# Side-chain swaps in a minibinder against a DUF551 protein

The binder covered an exposed loop, the strands beside it and a short helix on a DUF551 domain-containing protein from the Klebsiella/Raoultella group. This surface mixed hydrophobic side chains, accessible backbone groups and scattered charges.

Target sequence: MSLPISNKALRELHKDTEYMLGLRGPAIDKEWWERVHSVVVELQERRKADSEPVMSFYRDGIEAAAKWLDQQREAYDSEHGWSDPDTGMFEFGNDAQRDYSSTLEELAEGIRALHPNAGNSPVIPDTWIPVSERMPEDEQEVLTINRMGHRFVSFFDKHSGLFFDWLDAPVACNIEHVLVTHWMPLPAAPQEVKP

Starting binder sequence: PSKEEMDRILKEMVKLLMPKNSKKIGEYAKSPEEIEELIELAAKQQTAHSIRYFKSKGFDLSEEDEKKIEKAFEEMKEKLKKHFQ

Computed backbone of the complex, before any changes:
Amino acid sequence: MSLPISNKALRELHKDTEYMLGLRGPAIDKEWWERVHSVVVELQERRKADSEPVMSFYRDGIEAAAKWLDQQREAYDSEHGWSDPDTGMFEFGNDAQRDYSSTLEELAEGIRALHPNAGNSPVIPDTWIPVSERMPEDEQEVLTINRMGHRFVSFFDKHSGLFFDWLDAPVACNIEHVLVTHWMPLPAAPQEVKP
Amino acid sequence: PSKEEMDRILKEMVKLLMPKNSKKIGEYAKSPEEIEELIELAAKQQTAHSIRYFKSKGFDLSEEDEKKIEKAFEEMKEKLKKHFQ
């Protein structure tokens, strides 16, 4: 009900404070006008942050939760499973362990299904680039999506032509990254909102 | 970092990656053709990752060293192909 100053009025006030700060003379209280300028700039930054799409935060949160479950499954399987040396198939000590591992996968899939990308007509960024059309620059950090719909922040290695996780680990098995279909430049980082 | 240490780490990498590769390829492949495609891509990715990892840890990799790494993952790839036949 009471938004006390319009964005137009705020922009005009910003211009006025800059004009006052540009003046010389002993009658100009620069410290006062610097304080006014700081308040105006802070309010503009808060209004800009409030207008950012809430939907992108939901999508990132959903993927972070699903990724966390994938990591729990991988840790569980490493602790309780093994590769049969004759077949190479991955085995568990009993059906309950296998069922628990499958449940973690199902939960991660269920969480990803909350992602509003398949059932809606989303505003699809026109900057998604198929990997068949062109690749990023060498070591460019990009947003990737694979054919299962998983999104990652990845970097591109031009020598191999592949995308990689940023994790610096001696053993990495991220087949999800070899299934990347599209990429786009990372959006600009949000401006920090300091208290 | 010595060549003996690199060889030991490389052996361990391949040993740990075999069960992970077999599990994920079996989960994600939609056809026998995709199984072969994923085997090839996994070996390529893991070769490139290993070379990058060793360089980041201060190993001075010669062309011979890089070929050794490539050969280890080529051998892993052949085992995976036999498994999925």
């Amino acid at each position: 009900m009471s938004l006390p100053i319009s964005n137009k009025a705020l922009r005009e006030l910003h211009k006025d404070t800059e004009y006052m700060l540009g003046l010389r003379g002993p009658a100009i209280d620069k410290e006062w006008w610097e304080r006014v300028h700081s308040v105006v700039v802070e309010l503009q930054e808060r209004r800009k942050a409030d207008s950012e799409p809430v939907m992108s935060f939901y999508r990132d949160g959903i993927e972070a939760a699903a990724k966390w479950l994938d990591q729990q499954r991988e840790a569980y399987d490493s602790e309780h499973g093994w590769s049969d040396p004759d077949t190479g198939m991955f085995e568990f000590g009993n059906d309950a362990q296998r069922d628990y591992s499958s449940t973690l996968e199902e939960l991660a899939e269920g969480i990803r299904a909350l992602h509003p990308n398949a059932g809606n007509s989303p505003v699809i960024p026109d900057t998604w680039i198929p990997v068949s059309e062109r690749m990023p620059e060498d070591e460019q950090e990009v947003l990737t999506i694979n054919r299962m719909g998983h999104r990652f922040v990845s970097f591109f290695d031009k020598h191999s032509g592949l995308f990689f996780d940023w994790l610096d680990a001696p053993v990495a098995c991220n087949i999800e990254h070899v299934l990347v279909t599209h990429w786009m430049p990372l959006p600009a980082a949000p401006q920090e909102v300091k208290p | 970092p010595s060549k003996e240490e690199m060889d030991r780490i490389l052996k361990e990498m391949v040993k740990l990656l075999m069960p992970k590769n077999s599990k994920k390829i079996g989960e994600y492949a939609k056809s026998p053709e995709e199984i072969e495609e994923l085997i090839e891509l996994a070996a390529k990715q893991q070769t490139a990752h290993s070379i990058r990892y060793f360089k980041s840890k201060g190993f001075d990799l010669s062309e011979e060293d890089e070929k050794k790494i490539e050969k280890a993952f080529e051998e892993m790839k052949e085992k995976l192909k036999k498994h999925f036949q």

The helical binder had 85 residues; below, higher numbers denote target residues and all others binder residues. Its first helix lay along Pro170 to Glu176, while its second crossed Leu162, Phe164 and Val178.

All structures and outcomes here were computed, and none was confirmed by experiment. Each trial was compared with the parent sequence, the best design up to that point.

## Trial 1: Y28W

Tyr28, ending the first helix, touched Met148 and hydrogen-bonded to Glu176 and, through its backbone, Arg147. The swap to tryptophan was predicted to impair binding. The larger ring reached Ile175 and Leu179 but both hydrogen bonds disappeared, suggesting that the added hydrophobic contact did not repay their loss.

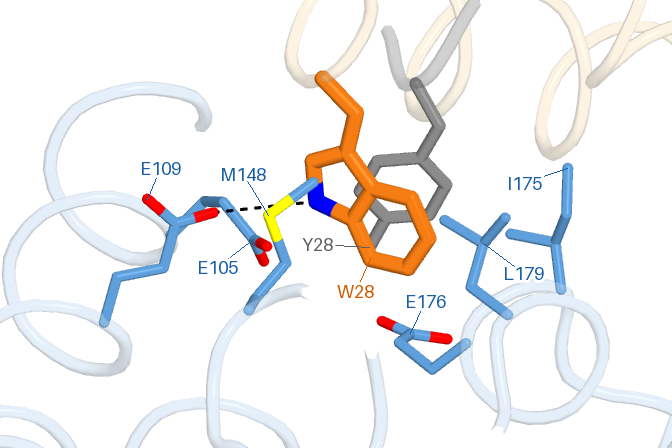
Y28W near Met148, Ile175, Glu176 and Leu179, with the old side chain gray, the new one orange and target residues blue. These views use one predicted model apiece and draw its polar contacts as dashes; the description keeps to bonds found in a majority of the models.

## Trial 2: Q45L and Q46Y

In the second helix, Gln45 lay against Leu162, Phe164 and Val178 and hydrogen-bonded to the backbone of Phe163 and Asn174; Gln46 only grazed Ala172 and Cys173. With leucine and tyrosine in their places, computed binding went down sharply. No reliable arrangement of the complex emerged, so contacts could not explain the result.

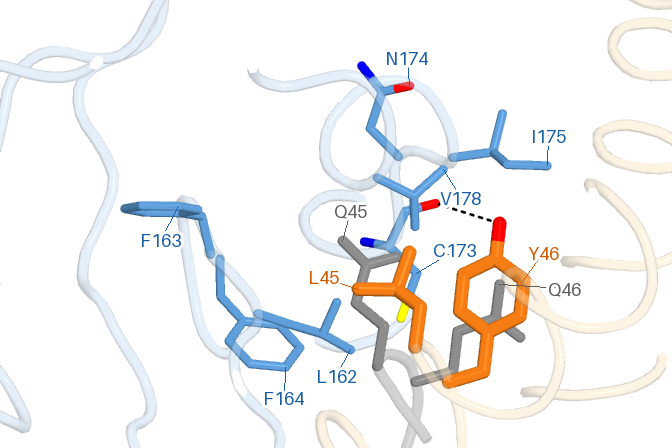
Q45L and Q46Y with Leu162, Phe164, Cys173, Asn174 and Val178.

## Trial 3: A48V and S56K

Further along that helix, Ala48 touched Phe164, and Ser56 scarcely reached Asp168. The two swaps were predicted to stabilize the complex and were kept. Val48 met Ser160 as well as Phe164, while Lys56 stayed at the fringe of Asp168. Fuller packing or charge attraction may have contributed.

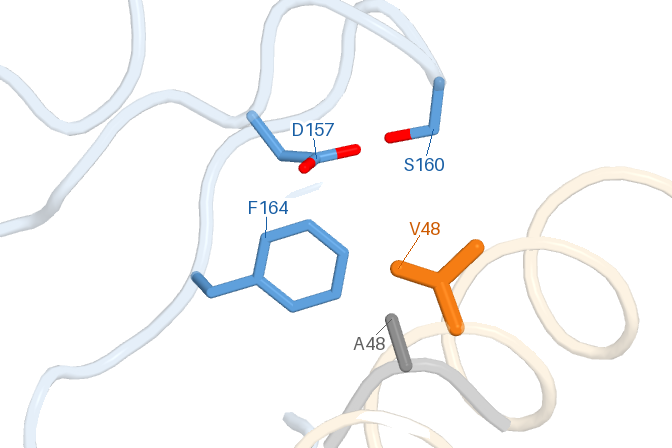
A48V beside Asp157, Ser160 and Phe164.

## Trial 4: M18Y and Q46S

Met18, in the first helix, rested against Gly88 and Met89, and Gln46 now lay against Cys173. Computed binding went up with these swaps, and both entered the parent sequence. Tyr18 had no lasting target contact and Ser46 only brushed Cys173, but Lys20 gained hydrogen bonds to Asn174 and the Cys173 backbone. The benefit may therefore have been indirect.

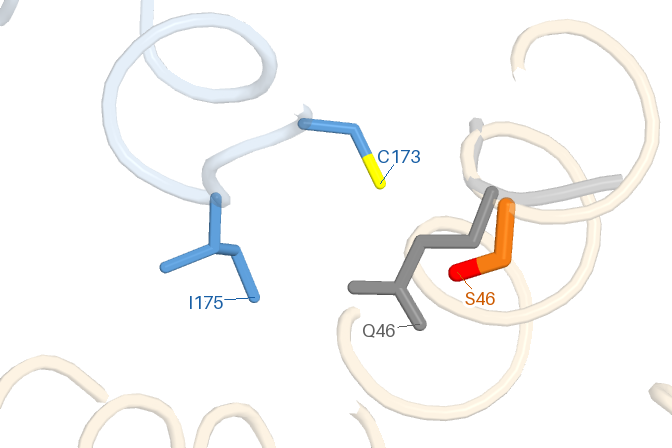
Q46S beside Cys173 and Ile175.

## Trial 5: I25Y and H49F

Ile25, in the first helix, touched Ile175. His49, in the second, contacted Phe164, Ala172 and Cys173 and hydrogen-bonded to the backbone of Ala169 and Pro170. Replacing both was predicted to destabilize the complex greatly. Tyr25 still met Ile175, but Phe49 retained only Phe164. Phenylalanine has no side-chain donor for the loop backbone, a plausible cost, although Tyr25 may have shared the blame.

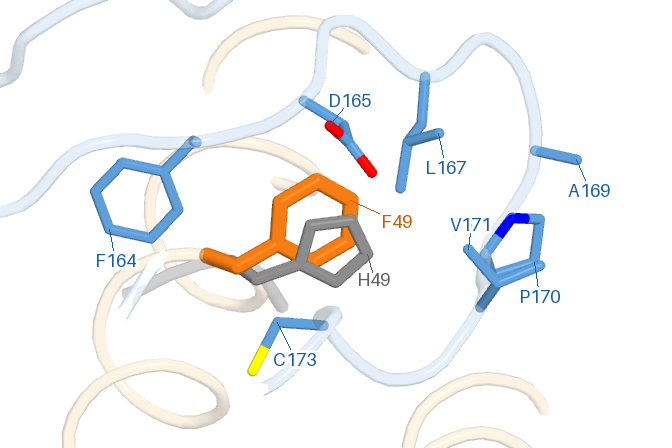
H49F with Phe164, Ala169, Pro170 and Cys173.

## Trial 6: L16G and L38I

Leu16 of the first helix covered Val171, and Leu38 of the second touched Ile175. After the swaps, computed binding went down. Ile38 added Leu179, but Gly16, Leu17 and Lys20 were all without their Val171 contacts. Glycine probably removed useful packing and may also have loosened the helix.

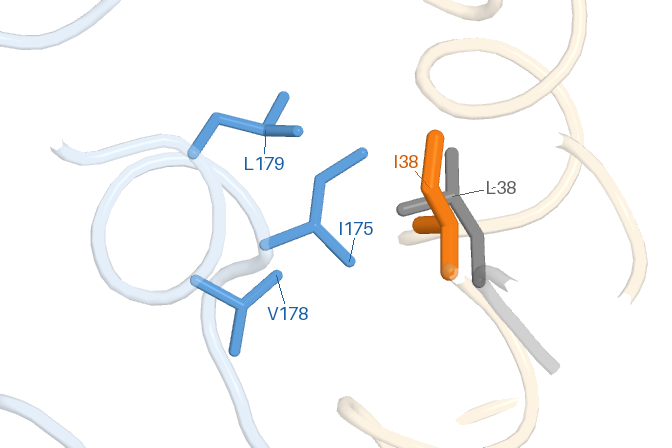
L38I near Ile175, Val178 and Leu179.

## Trial 7: K30Q, L38Q and Q45A

Lys30, in the loop between the first two helices, lay against the similarly charged Arg147. Leu38 touched Ile175, while Gln45 contacted Phe164, Cys173 and Val178 and bonded to the Asn174 backbone. Together the swaps were predicted to impair binding severely. Gln30 left the target, Gln38 met Ile175 and Leu179, and Ala45 kept only Val178. Any relief of repulsion was apparently outweighed, perhaps by the emptied space at 45 or the polar group at 38.

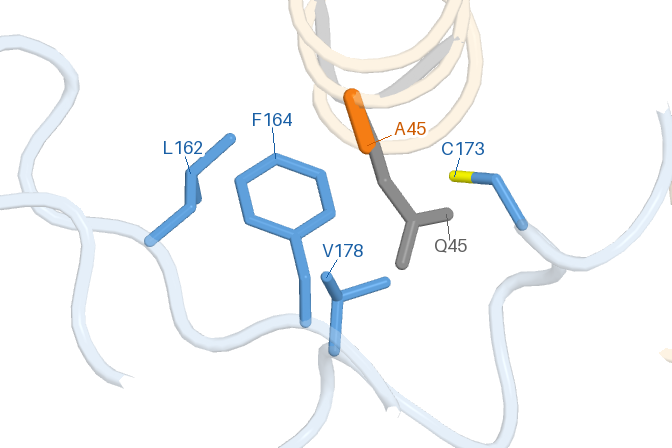
Q45A near Leu162, Phe164, Cys173 and Val178, with the old binder overlaid on the new pose.

## Trial 8: Q45H, H49Y and Y53W

These positions shared one face of the second helix. Gln45 and His49 flanked Phe164 and bonded to target backbone, while Tyr53 covered Ala169 and Pro170. The combination was predicted to improve binding and was carried forward.

His45 nestled among Leu162, Phe164, Asn174, His177 and Val178, bonding to the Phe163 backbone. Tyr49 and Trp53 both reached Leu167 and bonded to the backbone of Ala169, Tyr49 also to that of Trp166. Lys56 gained a salt bridge to Asp168, although Lys20 lost hydrogen bonds. Rings bearing donors likely suited this surface because they could cover hydrophobic groups while satisfying nearby carbonyls.

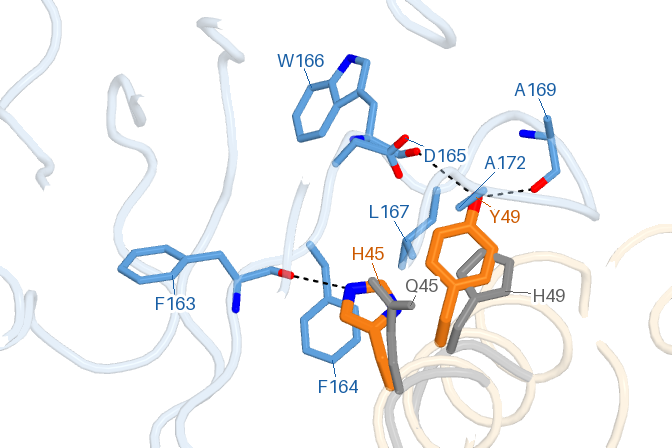
Q45H and H49Y with Phe163, Phe164, Trp166, Leu167 and Ala169.

## Trial 9: A29P

Ala29, just after the first helix, made only glancing contact with Arg147. Proline there was predicted to destabilize the complex strongly, and the binder could not be placed with confidence. Proline restricts the backbone and lacks an amide hydrogen, so it may have distorted the turn between helices.

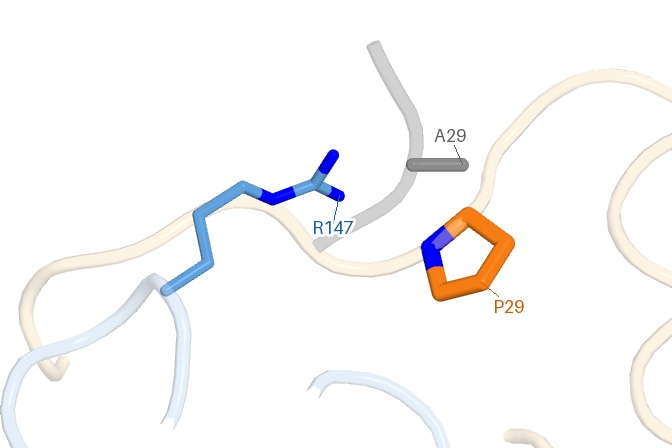
A29P near Arg147, with the variant overlaid on the earlier pose.

## Trial 10: S46T

Ser46 had by now formed a hydrogen bond to Asn174. Threonine left computed binding essentially unchanged, and serine stayed. Thr46 only skimmed Asn174, suggesting that this bond contributed little.

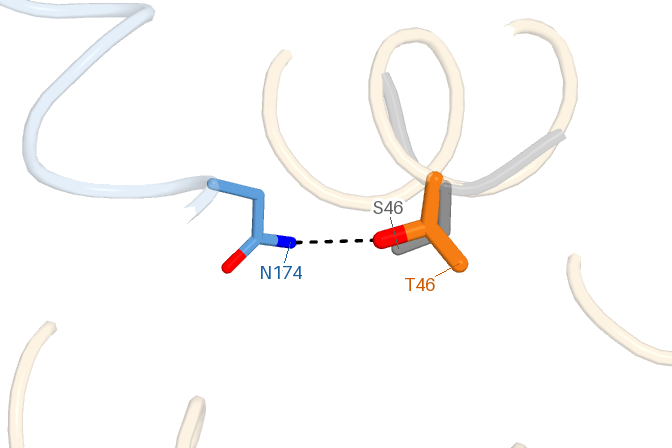
S46T beside Asn174, with the old binder overlaid on the new pose.

## Trial 11: S22A

Ser22, in the first helix, had no persistent contact with the target. Computed binding went up with alanine, which joined the parent sequence. Ala22 also stayed clear, but Lys20 bonded to the Ala172 backbone, Asn21 settled against Asn174, and His45 gained a hydrogen bond to Asn174. Alanine favors helices and may have steadied this segment.

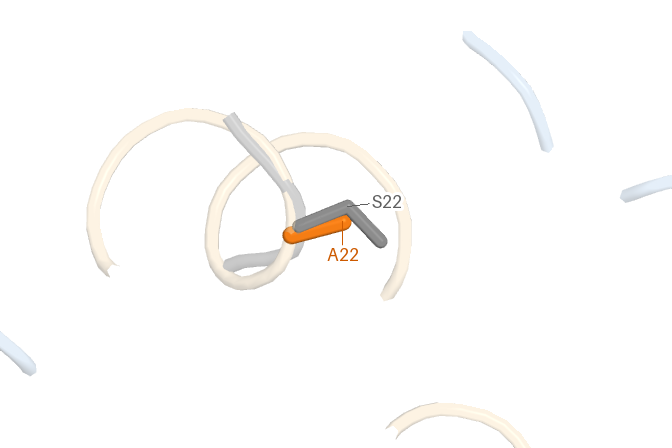
S22A, with the old binder overlaid on the new pose and no target residue close enough to draw.

## Trial 12: H45Q and K56S

His45 bonded to Asn174 and the Phe163 backbone. Lys56 paired with Asp168, touched Leu167 and bonded to the Trp166 backbone. Restoring the starting residues sent computed binding steeply down. Gln45 still reached the Asn174 backbone but missed Phe163 and His177, and Ser56 lost hold of the target. Either loss could have mattered.

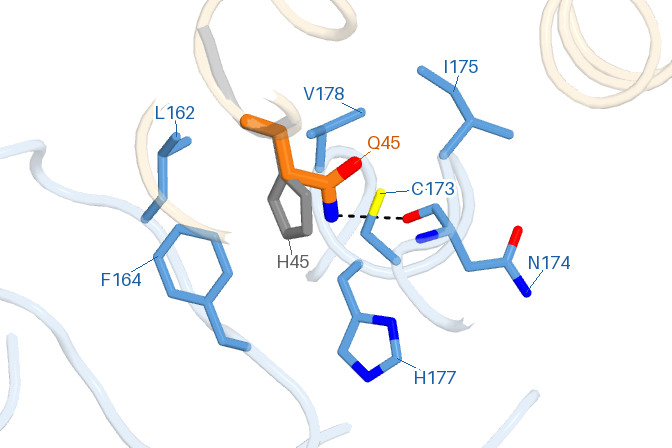
H45Q among Leu162, Phe164, Asn174, His177 and Val178.

## Trial 13: Y28F and Y49L

Tyr28 contacted Arg147 and Met148. Tyr49 lay among Phe164, Leu167, Val171 and Ala172 and bonded to the Ala169 backbone. These swaps were predicted to impair binding greatly. Phe28 preserved its predecessor's contacts, whereas Leu49 touched only Phe164 and Pro170, and Trp53 lost its Leu167 contact and Ala169 bond. This pointed toward position 49 without isolating it.

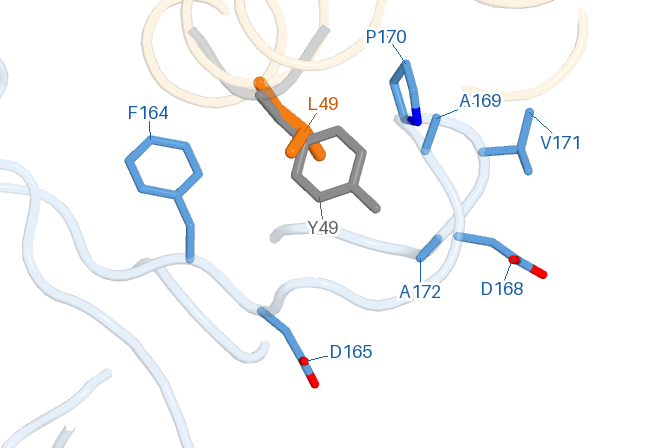
Y49L with Phe164, Ala169, Pro170, Val171 and Ala172.

## Trial 14: L17M, V48L and K56M

Leu17, in the first helix, touched Val171, Val48 met Phe164, and Lys56 engaged Trp166 through Asp168. Computed binding held about level, and the swaps were not kept. Met17 added Ala172, Leu48 remained on Phe164, and Met56 retained only Leu167. Either the salt bridge to Asp168 was dispensable or other packing offset its loss.

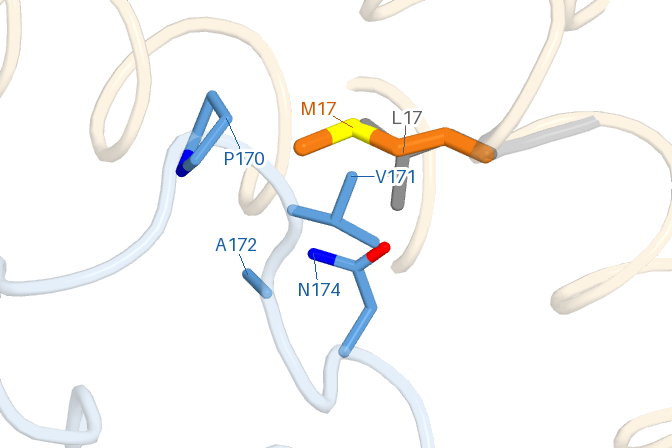
L17M near Pro170, Val171 and Ala172, with the old binder overlaid on the new pose.

## Trial 15: Y28F and L38V

Tyr28 rested on Met148 with its backbone bonded to Arg147, and Leu38 touched Leu179. The pair of swaps was predicted to destabilize the complex severely. Phe28 kept only Met148, Val38 hardly reached Ile175 or Leu179, and Asn21 parted from Asn174. Trimming both side chains may have shifted how the helices sat.

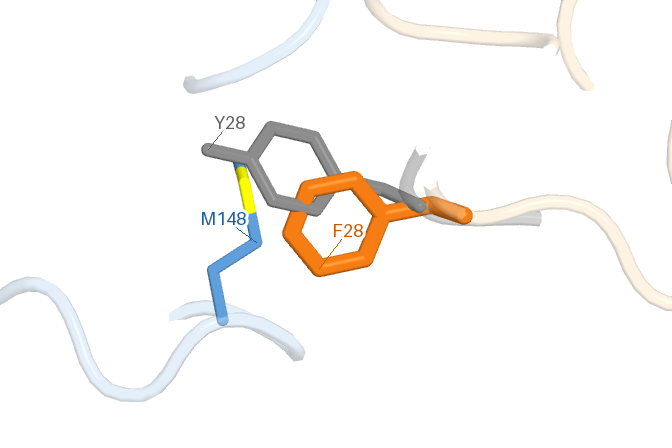
Y28F beside Met148, with the old binder overlaid on the new pose.

## Trial 16: K44R and H45F

Lys44, in the second helix, lay along Ser160 and Leu162, next to His45 and its bonds to Phe163 and Asn174. Computed binding went far down when both were replaced. Arg44 kept a bond to the Ser160 backbone but lost the packing. Phe45 filled much the same site without hydrogen bonds, suggesting that a ring alone was insufficient, though Arg44 may also have contributed.

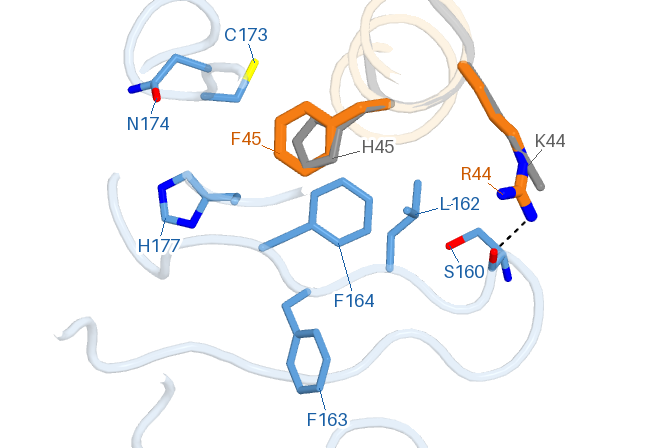
H45F and K44R near Ser160, Leu162, Phe163 and Asn174, with the old binder overlaid on the new pose.

## Trial 17: E34A and S46Y

Glu34, early in the second helix, formed a salt bridge with Arg147, and Ser46 bonded to Asn174. Swapping both was predicted to impair binding drastically. No dependable bound structure emerged, leaving the lost charge pair and crowding by tyrosine as conjectures.

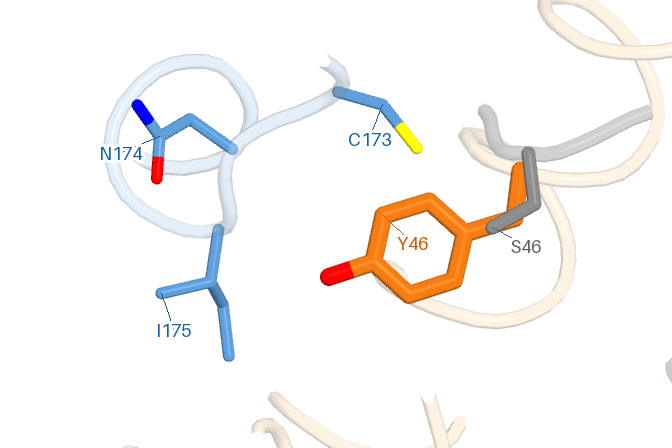
S46Y with Cys173, Asn174 and Ile175.

## The resulting design

The best design arose in trial 11 and carried M18Y, S22A, Q45H, Q46S, A48V, H49Y, Y53W and S56K. Its predicted binding was far better than that of the starting design, and its interface was modelled with confidence.

Final binder sequence: PSKEEMDRILKEMVKLLYPKNAKKIGEYAKSPEEIEELIELAAKHSTVYSIRWFKKKGFDLSEEDEKKIEKAFEEMKEKLKKHFQ

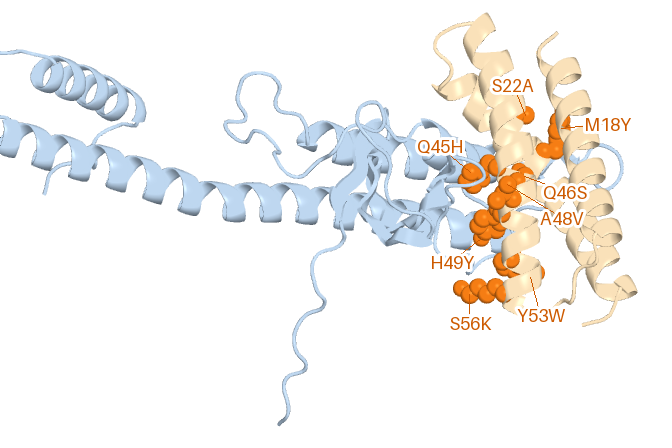
The final complex, with the target pale blue, the binder pale orange and side chains that differ from the start as orange spheres.

## What the predictions favored

The interface centered on binder positions 45, 49 and 53, where the predictions favored histidine, tyrosine and tryptophan together: rings that covered the region around Phe164 and Leu167 while hydrogen-bonding to target backbone. Hydrophobic support came from Leu16 and Leu17 on Val171, Leu38 on Leu179 and Val48 on Phe164. Around them, Tyr28 met Met148, Glu34 paired with Arg147, and Arg52 with Glu139 and Asp157. Lys56 reached Asp168, although methionine was tolerated there in one combination. Position 46 accepted serine or threonine, and alanine was preferred to serine at 22.

The predictions disfavored proline at 29 and tryptophan at 28, each tested alone. Combined swaps also argued, less directly, against side chains unable to hydrogen-bond at 45 or 49, tyrosine at 46, glycine at 16, phenylalanine at 28 and replacement of Leu38.